# Tuning a nanobody against aspartyl-tRNA synthetase

The target was a segment of aspartyl-tRNA synthetase from Enterobacteriaceae, the enzyme that attaches aspartate to its tRNA.

Target sequence: MTFAEAERRYGSDKPDLRNPMELVDVADLLKSVEFAVFAGPANDPKGRVAALRVPGGAQLSRKQIDDYGNFVKIYGAKGLAYIKVNDRAKGLDGINSPVAKFLTADIVDAILERTGAQNGDMIFFGADNKKVVADALGARCV

Starting nanobody: QVQLVESGGGLVQAGGSLRLSCAASGSIAGVDFLGWYRQAPGKQRELVAAILMGGMLDYADSVKGRFTLSRDNAKNTVYLQMNSLKPEDTAVYYCNVWKGRDYWGQGTQVTVSS

Here is the predicted structure of the unmutated complex.
């Protein structure tokens, strides 16, 4: 039994059948955006850009979103970006996000498809090295 | 609604420094994106520097090491310190804040003479 395997079985990172949120890699979609927070890690061999779909997450309060941002900083993650999904069928025109201005309709459509996001969901992004991204987004899942 | 007013632009010789200020009419403590864009004659507007939710800083490659973005939440002001200025930095500089939607200032002209 490896250390990582023991931590998963008995620690905070256990795959949670009661909460089946999973990280989805999106670096390949973001390599060319004019936003270095995404493009830098997307083009770095040691980097990762991951998306976490939070079902019903558009209902999170401003305070809850702020708390999530502050919480992940404890794990060393840089600030998060997010997408609120208001109308999945409209793609880019149906989301609300502080970083939407850096995204094309095709990129948004691909992110929504890959994450399986639906109306009322939120998508959080982590962009840094692979360990930092996993810890930051996994901590928010718990 | 947020109003943004830029100041601190002007004419400066290459190698000089300028500090841009962006005063906001309301609190910037809870915003998820704020920063500076610039637009040179005949070019598209480009992101220069930004602060995201959680304090992440993003700089264009062309300004890394020369420009520093900061904020003063008590004064509701965003700053761009520009050092080692080059003629290529000549542009209108726009402040941007996202608070549910994007808000933009009117811009301030920066001209760097050779």
């Amino acid at each position: 039994m490896t250390f990582a395997e023991a931590e998963r079985r008995y620690g905070s990172d256990k795959p949670d059948l009661r909460n089946p949120m999973e990280l989805v890699d999106v670096a390949d979609l973001l390599k060319s955006v004019e936003f270095a927070v995404f493009a830098g890690p997307a083009n770095d061999p040691k980097g990762r850009v991951a998306a976490l779909r939070v079902p019903g997450g558009a209902q999170l309060s401003r305070k809850q979103i702020d708390d999530y941002g502050n919480f992940v900083k404890i794990y060393g993650a840089k600030g998060l970006a997010y997408i609120k999904v208001n109308d999945r069928a409209k793609g880019l025109d149906g989301i609300n996000s502080p970083v939407a201005k850096f995204l094309t309709a095709d990129i948004v459509d691909a992110i929504l498809e890959r994450t399986g996001a639906q109306n009322g969901d939120m998508i959080f992004f982590g962009a840094d090295n692979k360990k930092v991204v996993a810890d930051a987004l996994g901590a928010r899942c718990v | 609604q947020v109003q943004l007013v830029e100041s601190g632009g002007g004419l400066v010789q290459a190698g000089g420094s300028l500090r841009l200020s962006c005063a906001a009419s309301g609190s910037i403590a809870g915003v998820d994106f704020l920063g500076w864009y610039r637009q040179a004659p005949g070019k598209q507007r480009e992101l220069v520097a930004a602060i995201l939710m959680g304090g992440m800083l993003d700089y264009a490659d062309s300004v890394k090491g020369r420009f520093t973005l900061s904020r003063d939440n008590a004064k509701n002001t965003v700053y761009l310190q520009m050092n080692s200025l080059k003629p290529e930095d000549t542009a209108v500089y726009y402040c941007n804040v996202w608070k549910g939607r994007d808000y933009w200032g009117q811009g301030t002209q920066v001209t760097v003479s050779s």

The site on the target combined a hydrophobic patch (F35, V37, P98, F102), a helix carrying R62, I65, D66 and K73, a loop and strand from K78 to Y82, and a stretch from N96 to K101. Numbering is sequential along each chain, without an antibody scheme.

All structures were predicted, and each outcome reflects a computed assessment of the interface, not a measurement. Each trial was compared with the best design up to that point, called the reference.

## Trial 1: M56R

Binder M56, in CDR2, lay against target V37, K78 and G79. With arginine there, the design was far inferior by the score. No reliable pose emerged, but a long, positively charged side chain may have been unwelcome between a valine and a lysine.

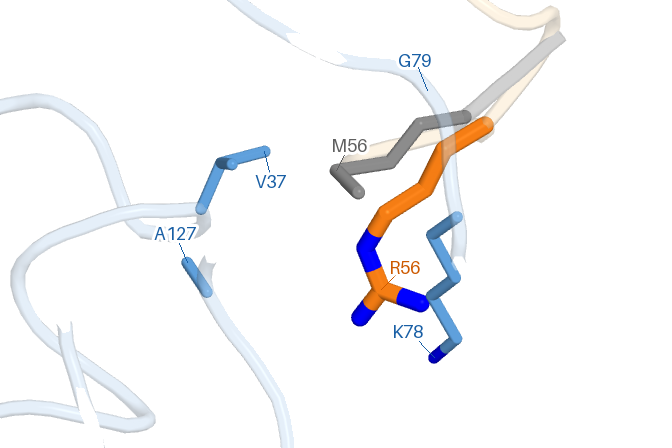
M56R overlaid on the reference pose near target V37, K78 and G79, with the old side chain gray, the new one orange and target residues blue. Only one of the repeated predictions is pictured each time, with dashes for its possible hydrogen bonds; some don't hold up in repeat predictions, and the text doesn't count them.

## Trial 2: F33Y

In CDR1, binder F33 contacted target F35, K101 and F102. Tyrosine proved far inferior, and the nanobody could not be placed with confidence. The substitution added only a hydroxyl, which suggests that this largely hydrophobic spot had little room for extra length or polarity.

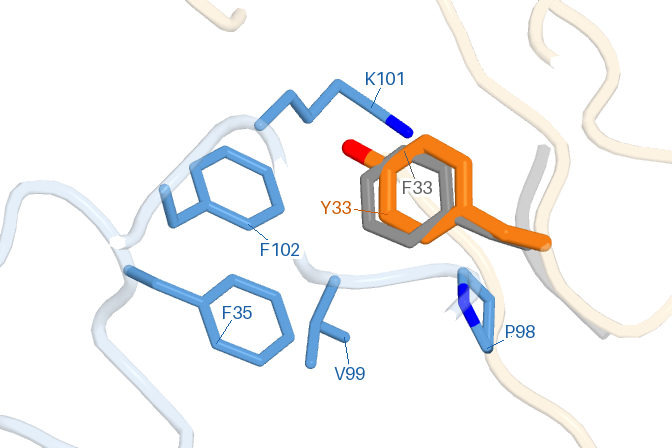
F33Y beside target F35, P98, K101 and F102.

## Trial 3: G54L

Binder G54, in CDR2, only grazed target K73. The leucine variant was superior by the score and became the reference. L54 rested on target G69, G79 and L80, although binder M53 lost its contact with target Y82. Glycines leave exposed surface that a partner's side chain can cover, and the leucine probably gained by doing so.

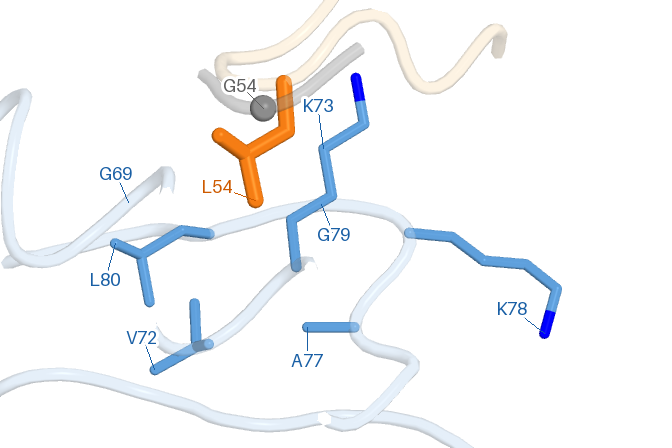
G54L among target G69, K73, G79 and L80.

## Trial 4: G30D, D32E and W98I

Binder G30 brushed target R62, while binder D32 formed a salt bridge with R62, hydrogen-bonded to target Y82 and lay against Y82 and P98. Binder W98, in CDR3, covered target Y82, N96, S97 and P98 and hydrogen-bonded to the S97 backbone.

The triple substitution was far inferior and gave no dependable pose. Isoleucine lacks tryptophan's broad face and hydrogen-bond donor, and glutamate may have overreached, but the blame could not be assigned.

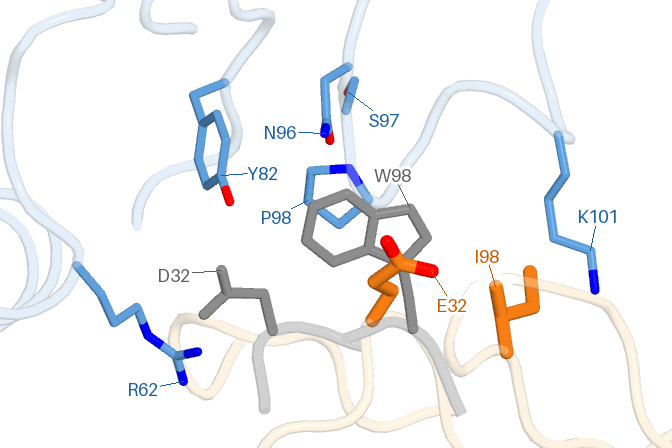
W98I and D32E near target R62, Y82, N96, S97 and P98.

## Trial 5: D58S

In the reference, binder D58 touched target F35, A36 and V37 and hydrogen-bonded to the A36 backbone. By the score, serine was far inferior. Since serine can also hydrogen-bond, and no trustworthy pose was available to inspect, the contacts did not explain the loss.

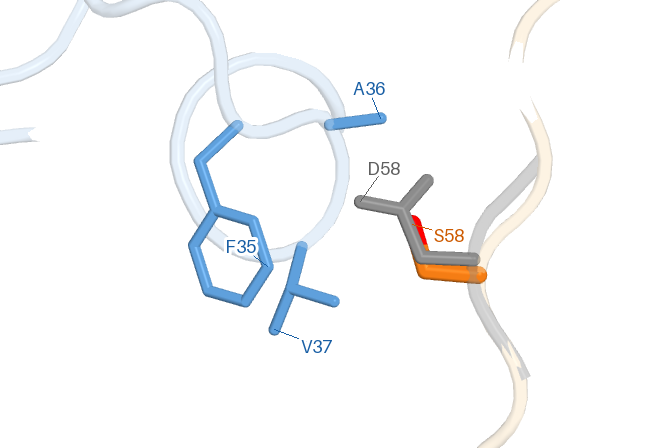
D58S next to target F35, A36 and V37.

## Trial 6: G55F

Binder G55, in CDR2, made only marginal contact with target K78. Phenylalanine left the design far inferior. The ring did reach target K73, K78 and G79, but its neighbors suffered: binder M53 lost target I65 and a backbone hydrogen bond with L80, and binder L54 lost target G79. Binder D32 also came close to the like-charged target D66. The ring seemed to win its contacts by displacing the loop.

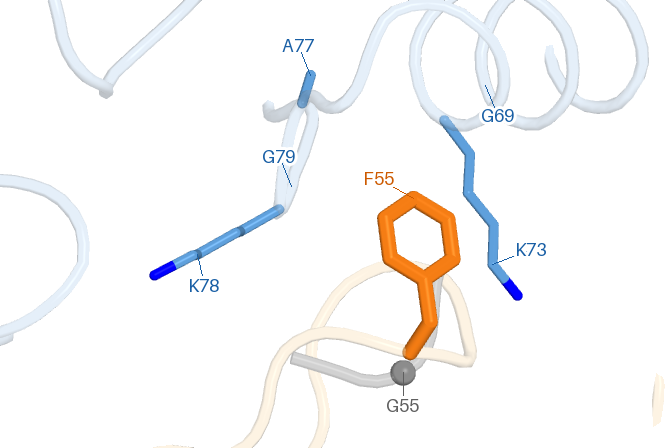
G55F alongside target K73, K78 and G79.

## Trial 7: G30R, G55Q and W98V

Binder G30 and G55 lightly touched target R62 and K78, respectively, and binder W98 spanned target Y82 and N96 to P98. This combination scored as far inferior, with no credible pose. Arginine near R62, the loss of a flexible CDR2 glycine and the removal of the aromatic ring were all plausible, inseparable causes.

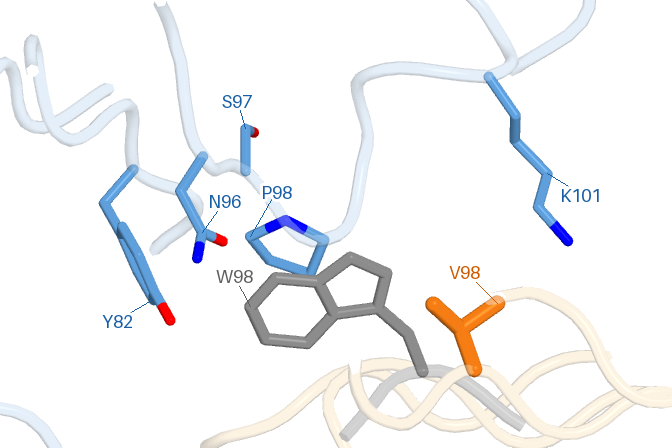
W98V opposite target Y82, N96, S97 and P98.

## Trial 8: F33L and M56A

Binder F33 sat against target F35, K101 and F102, and binder M56 against target V37, K78 and G79. The pair was superior by the score, and both substitutions joined L54 in the reference.

L33 kept target F35 and F102 and exchanged K101 for P98. A56 still touched target V37, and its backbone hydrogen-bonded to that of K78. Binder L52 gained target A81, while binder D58 lost V37. The smaller side chains may have let the loops settle closer, though this trial could not divide the credit.

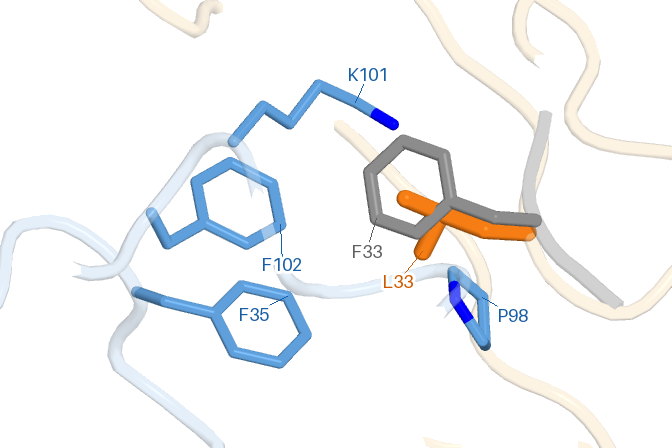
F33L amid target F35, P98, K101 and F102.

## Trial 9: N96R

The binder's own N96, in CDR3, just reached target K101. Arginine was far inferior, and the predicted placement became uncertain. Repulsion from K101, or crowding of its salt bridge with binder D102, could have been responsible.

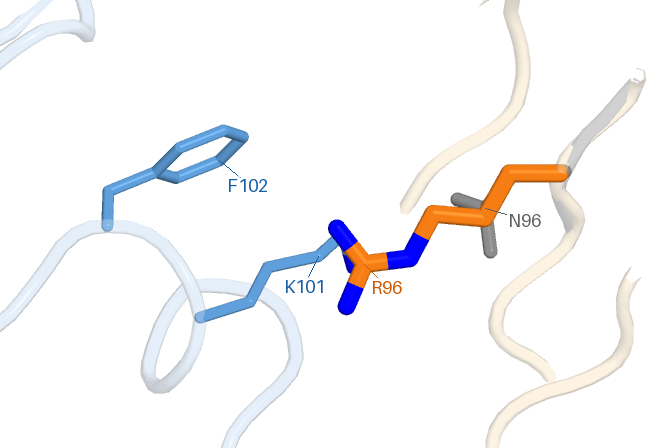
Binder N96R overlaid on the reference pose near target K101 and F102.

## Trial 10: G30N, D58S and W98Y

Binder G30 skimmed target R62, and binder D58 contacted target F35 and A36, bonding to the A36 backbone. Binder W98 still lay across target Y82 and N96 to P98. Together, the substitutions were superior by the score, and all three were carried forward.

N30 barely met target D66, and S58 reproduced the aspartate's contacts. Y98 gave up target Y82 but kept S97, P98 and the S97 backbone bond, adding a hydrogen bond to target N96. That bond may have helped, but no variant isolated it. D58S had fared badly alone in trial 5, so its effect apparently depended on the surrounding sequence.

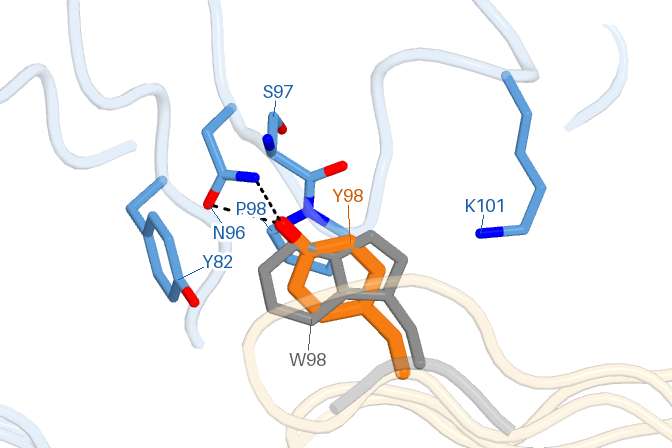
W98Y beside target Y82, N96, S97 and P98.

## Trial 11: D102Q

Binder D102, in CDR3, formed a salt bridge with target K101. Swapping in glutamine made the design far inferior. The nanobody adopted a different pose, with Q102 against target P20, outside the original site. The charge pair had probably helped to fix the nanobody's orientation.

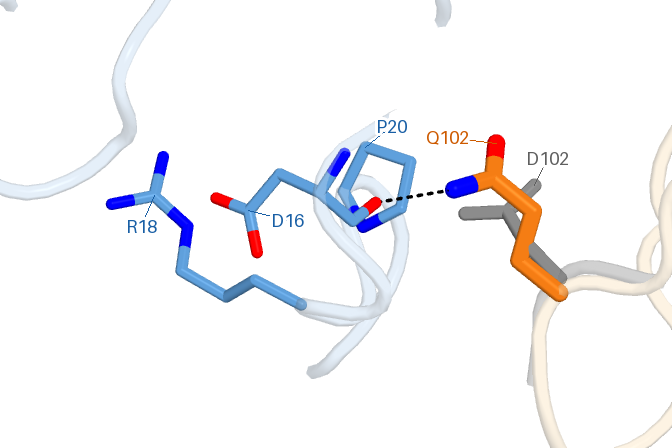
D102Q with the two binders superimposed, near target D16, R18 and P20.

## Trial 12: M53D

Binder M53, in CDR2, lay on target I65 and L80 and shared a backbone hydrogen bond with L80. The score rated aspartate far inferior. D53 lost those interactions and sat near the like-charged target D66. Binder L52 lost target L80 and A81, and binder L54 lost L80, though binder A56 gained target K78. Repulsion and lost hydrophobic packing probably loosened CDR2 from the strand.

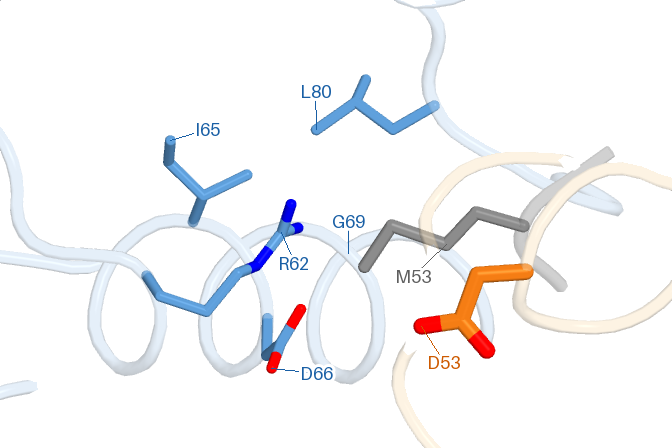
M53D near target I65, D66 and L80.

## Trial 13: L33F

Binder L33 nestled against target F35, P98 and F102. Restoring the original phenylalanine gave a far inferior design. F33 retained F35 and F102 but missed P98, and binder S58 lost its packing against target A36. This single reversal showed that leucine mattered in this background, presumably because it fitted the patch better than a rigid ring.

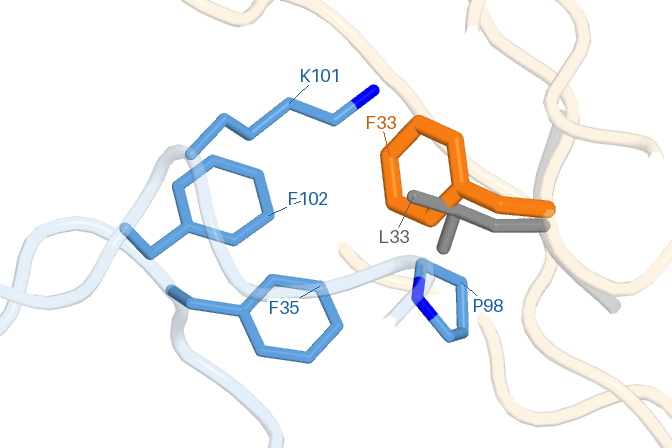
L33F among target F35, P98 and F102.

## Trial 14: S58Y

Binder S58 touched target F35 and A36 and hydrogen-bonded to the A36 backbone. Tyrosine came out far inferior, without a well-defined pose. Its hydroxyl sits much farther out than serine's, so it probably could neither make the same bond nor fit so near the target's main chain.

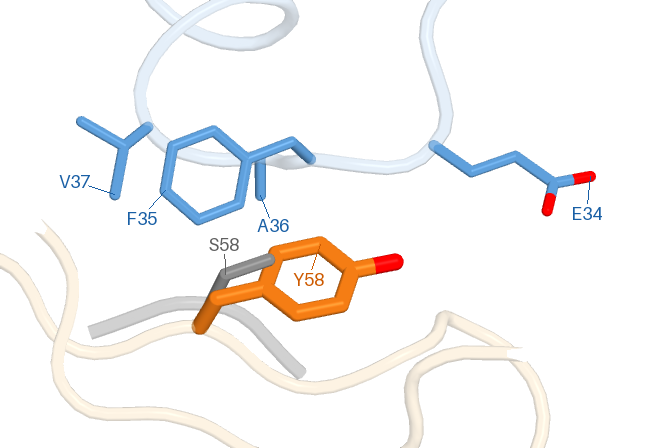
S58Y overlaid on the reference pose beside target F35, A36 and V37.

## Trial 15: L52F, Y98T and D102N

Binder L52 contacted target F35, G79, L80 and A81. Binder Y98 engaged target N96, S97 and P98, and binder D102 paired with target K101. By the score, the variant was far inferior.

The pose changed, putting F52 against target V54, G56, G57 and L60, and both T98 and N102 against target P20. As in trial 11, the shift accompanied loss of the charge at binder position 102, although the other substitutions may have contributed.

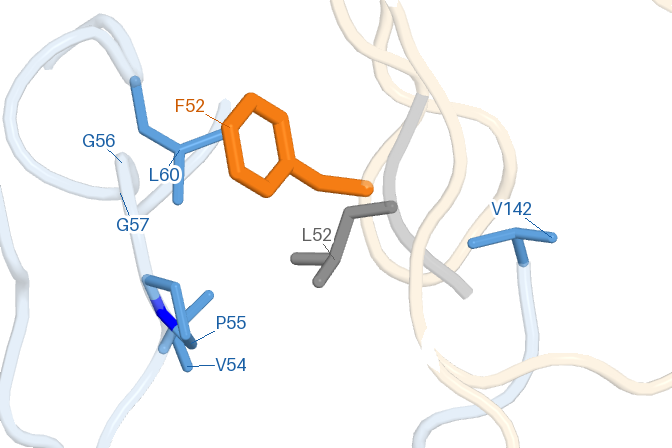
L52F with the two binders superimposed, near target V54, G56, G57 and L60.

## What the target wants

The best design came from trial 10 and carried G30N, F33L, G54L, M56A, D58S and W98Y. It was far superior to the start by the score, and its interface was confidently predicted.

Final nanobody: QVQLVESGGGLVQAGGSLRLSCAASGSIANVDLLGWYRQAPGKQRELVAAILMLGALSYADSVKGRFTLSRDNAKNTVYLQMNSLKPEDTAVYYCNVYKGRDYWGQGTQVTVSS

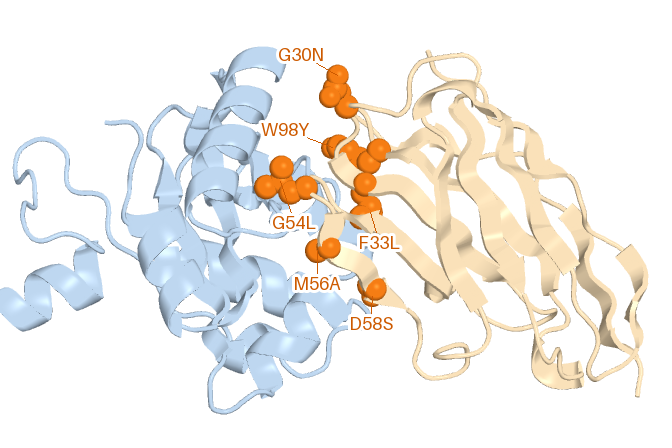
The final complex, with the target pale blue, the binder pale orange and side chains that differ from the start as orange spheres.

The predictions favored hydrophobic cover of modest size. Binder L33, supported by framework Y37 and L47, covered the patch around target F35 and F102, while binder L52, M53 and L54 gathered around target L80. Small residues at binder 56 and 58 accompanied hydrogen bonds to the target backbone at K78 and A36, though serine at 58 succeeded only alongside other substitutions.

Around this core, the favored designs kept binder D32 opposite target R62 and Y82, and binder D102 opposite target K101. They also had a hydrogen-bonding aromatic at binder 98, against target S97 and P98, with the backbone of binder G100 bonded to target N96. The alternatives at 32 and 98 were tried only in combinations, so those preferences were less certain.

On the binder, the predictions argued against an aromatic ring at 33, replacing G55 with something bulky, tyrosine at 58, an acid at 53, arginine at 56 or 96, and removing the negative charge at 102.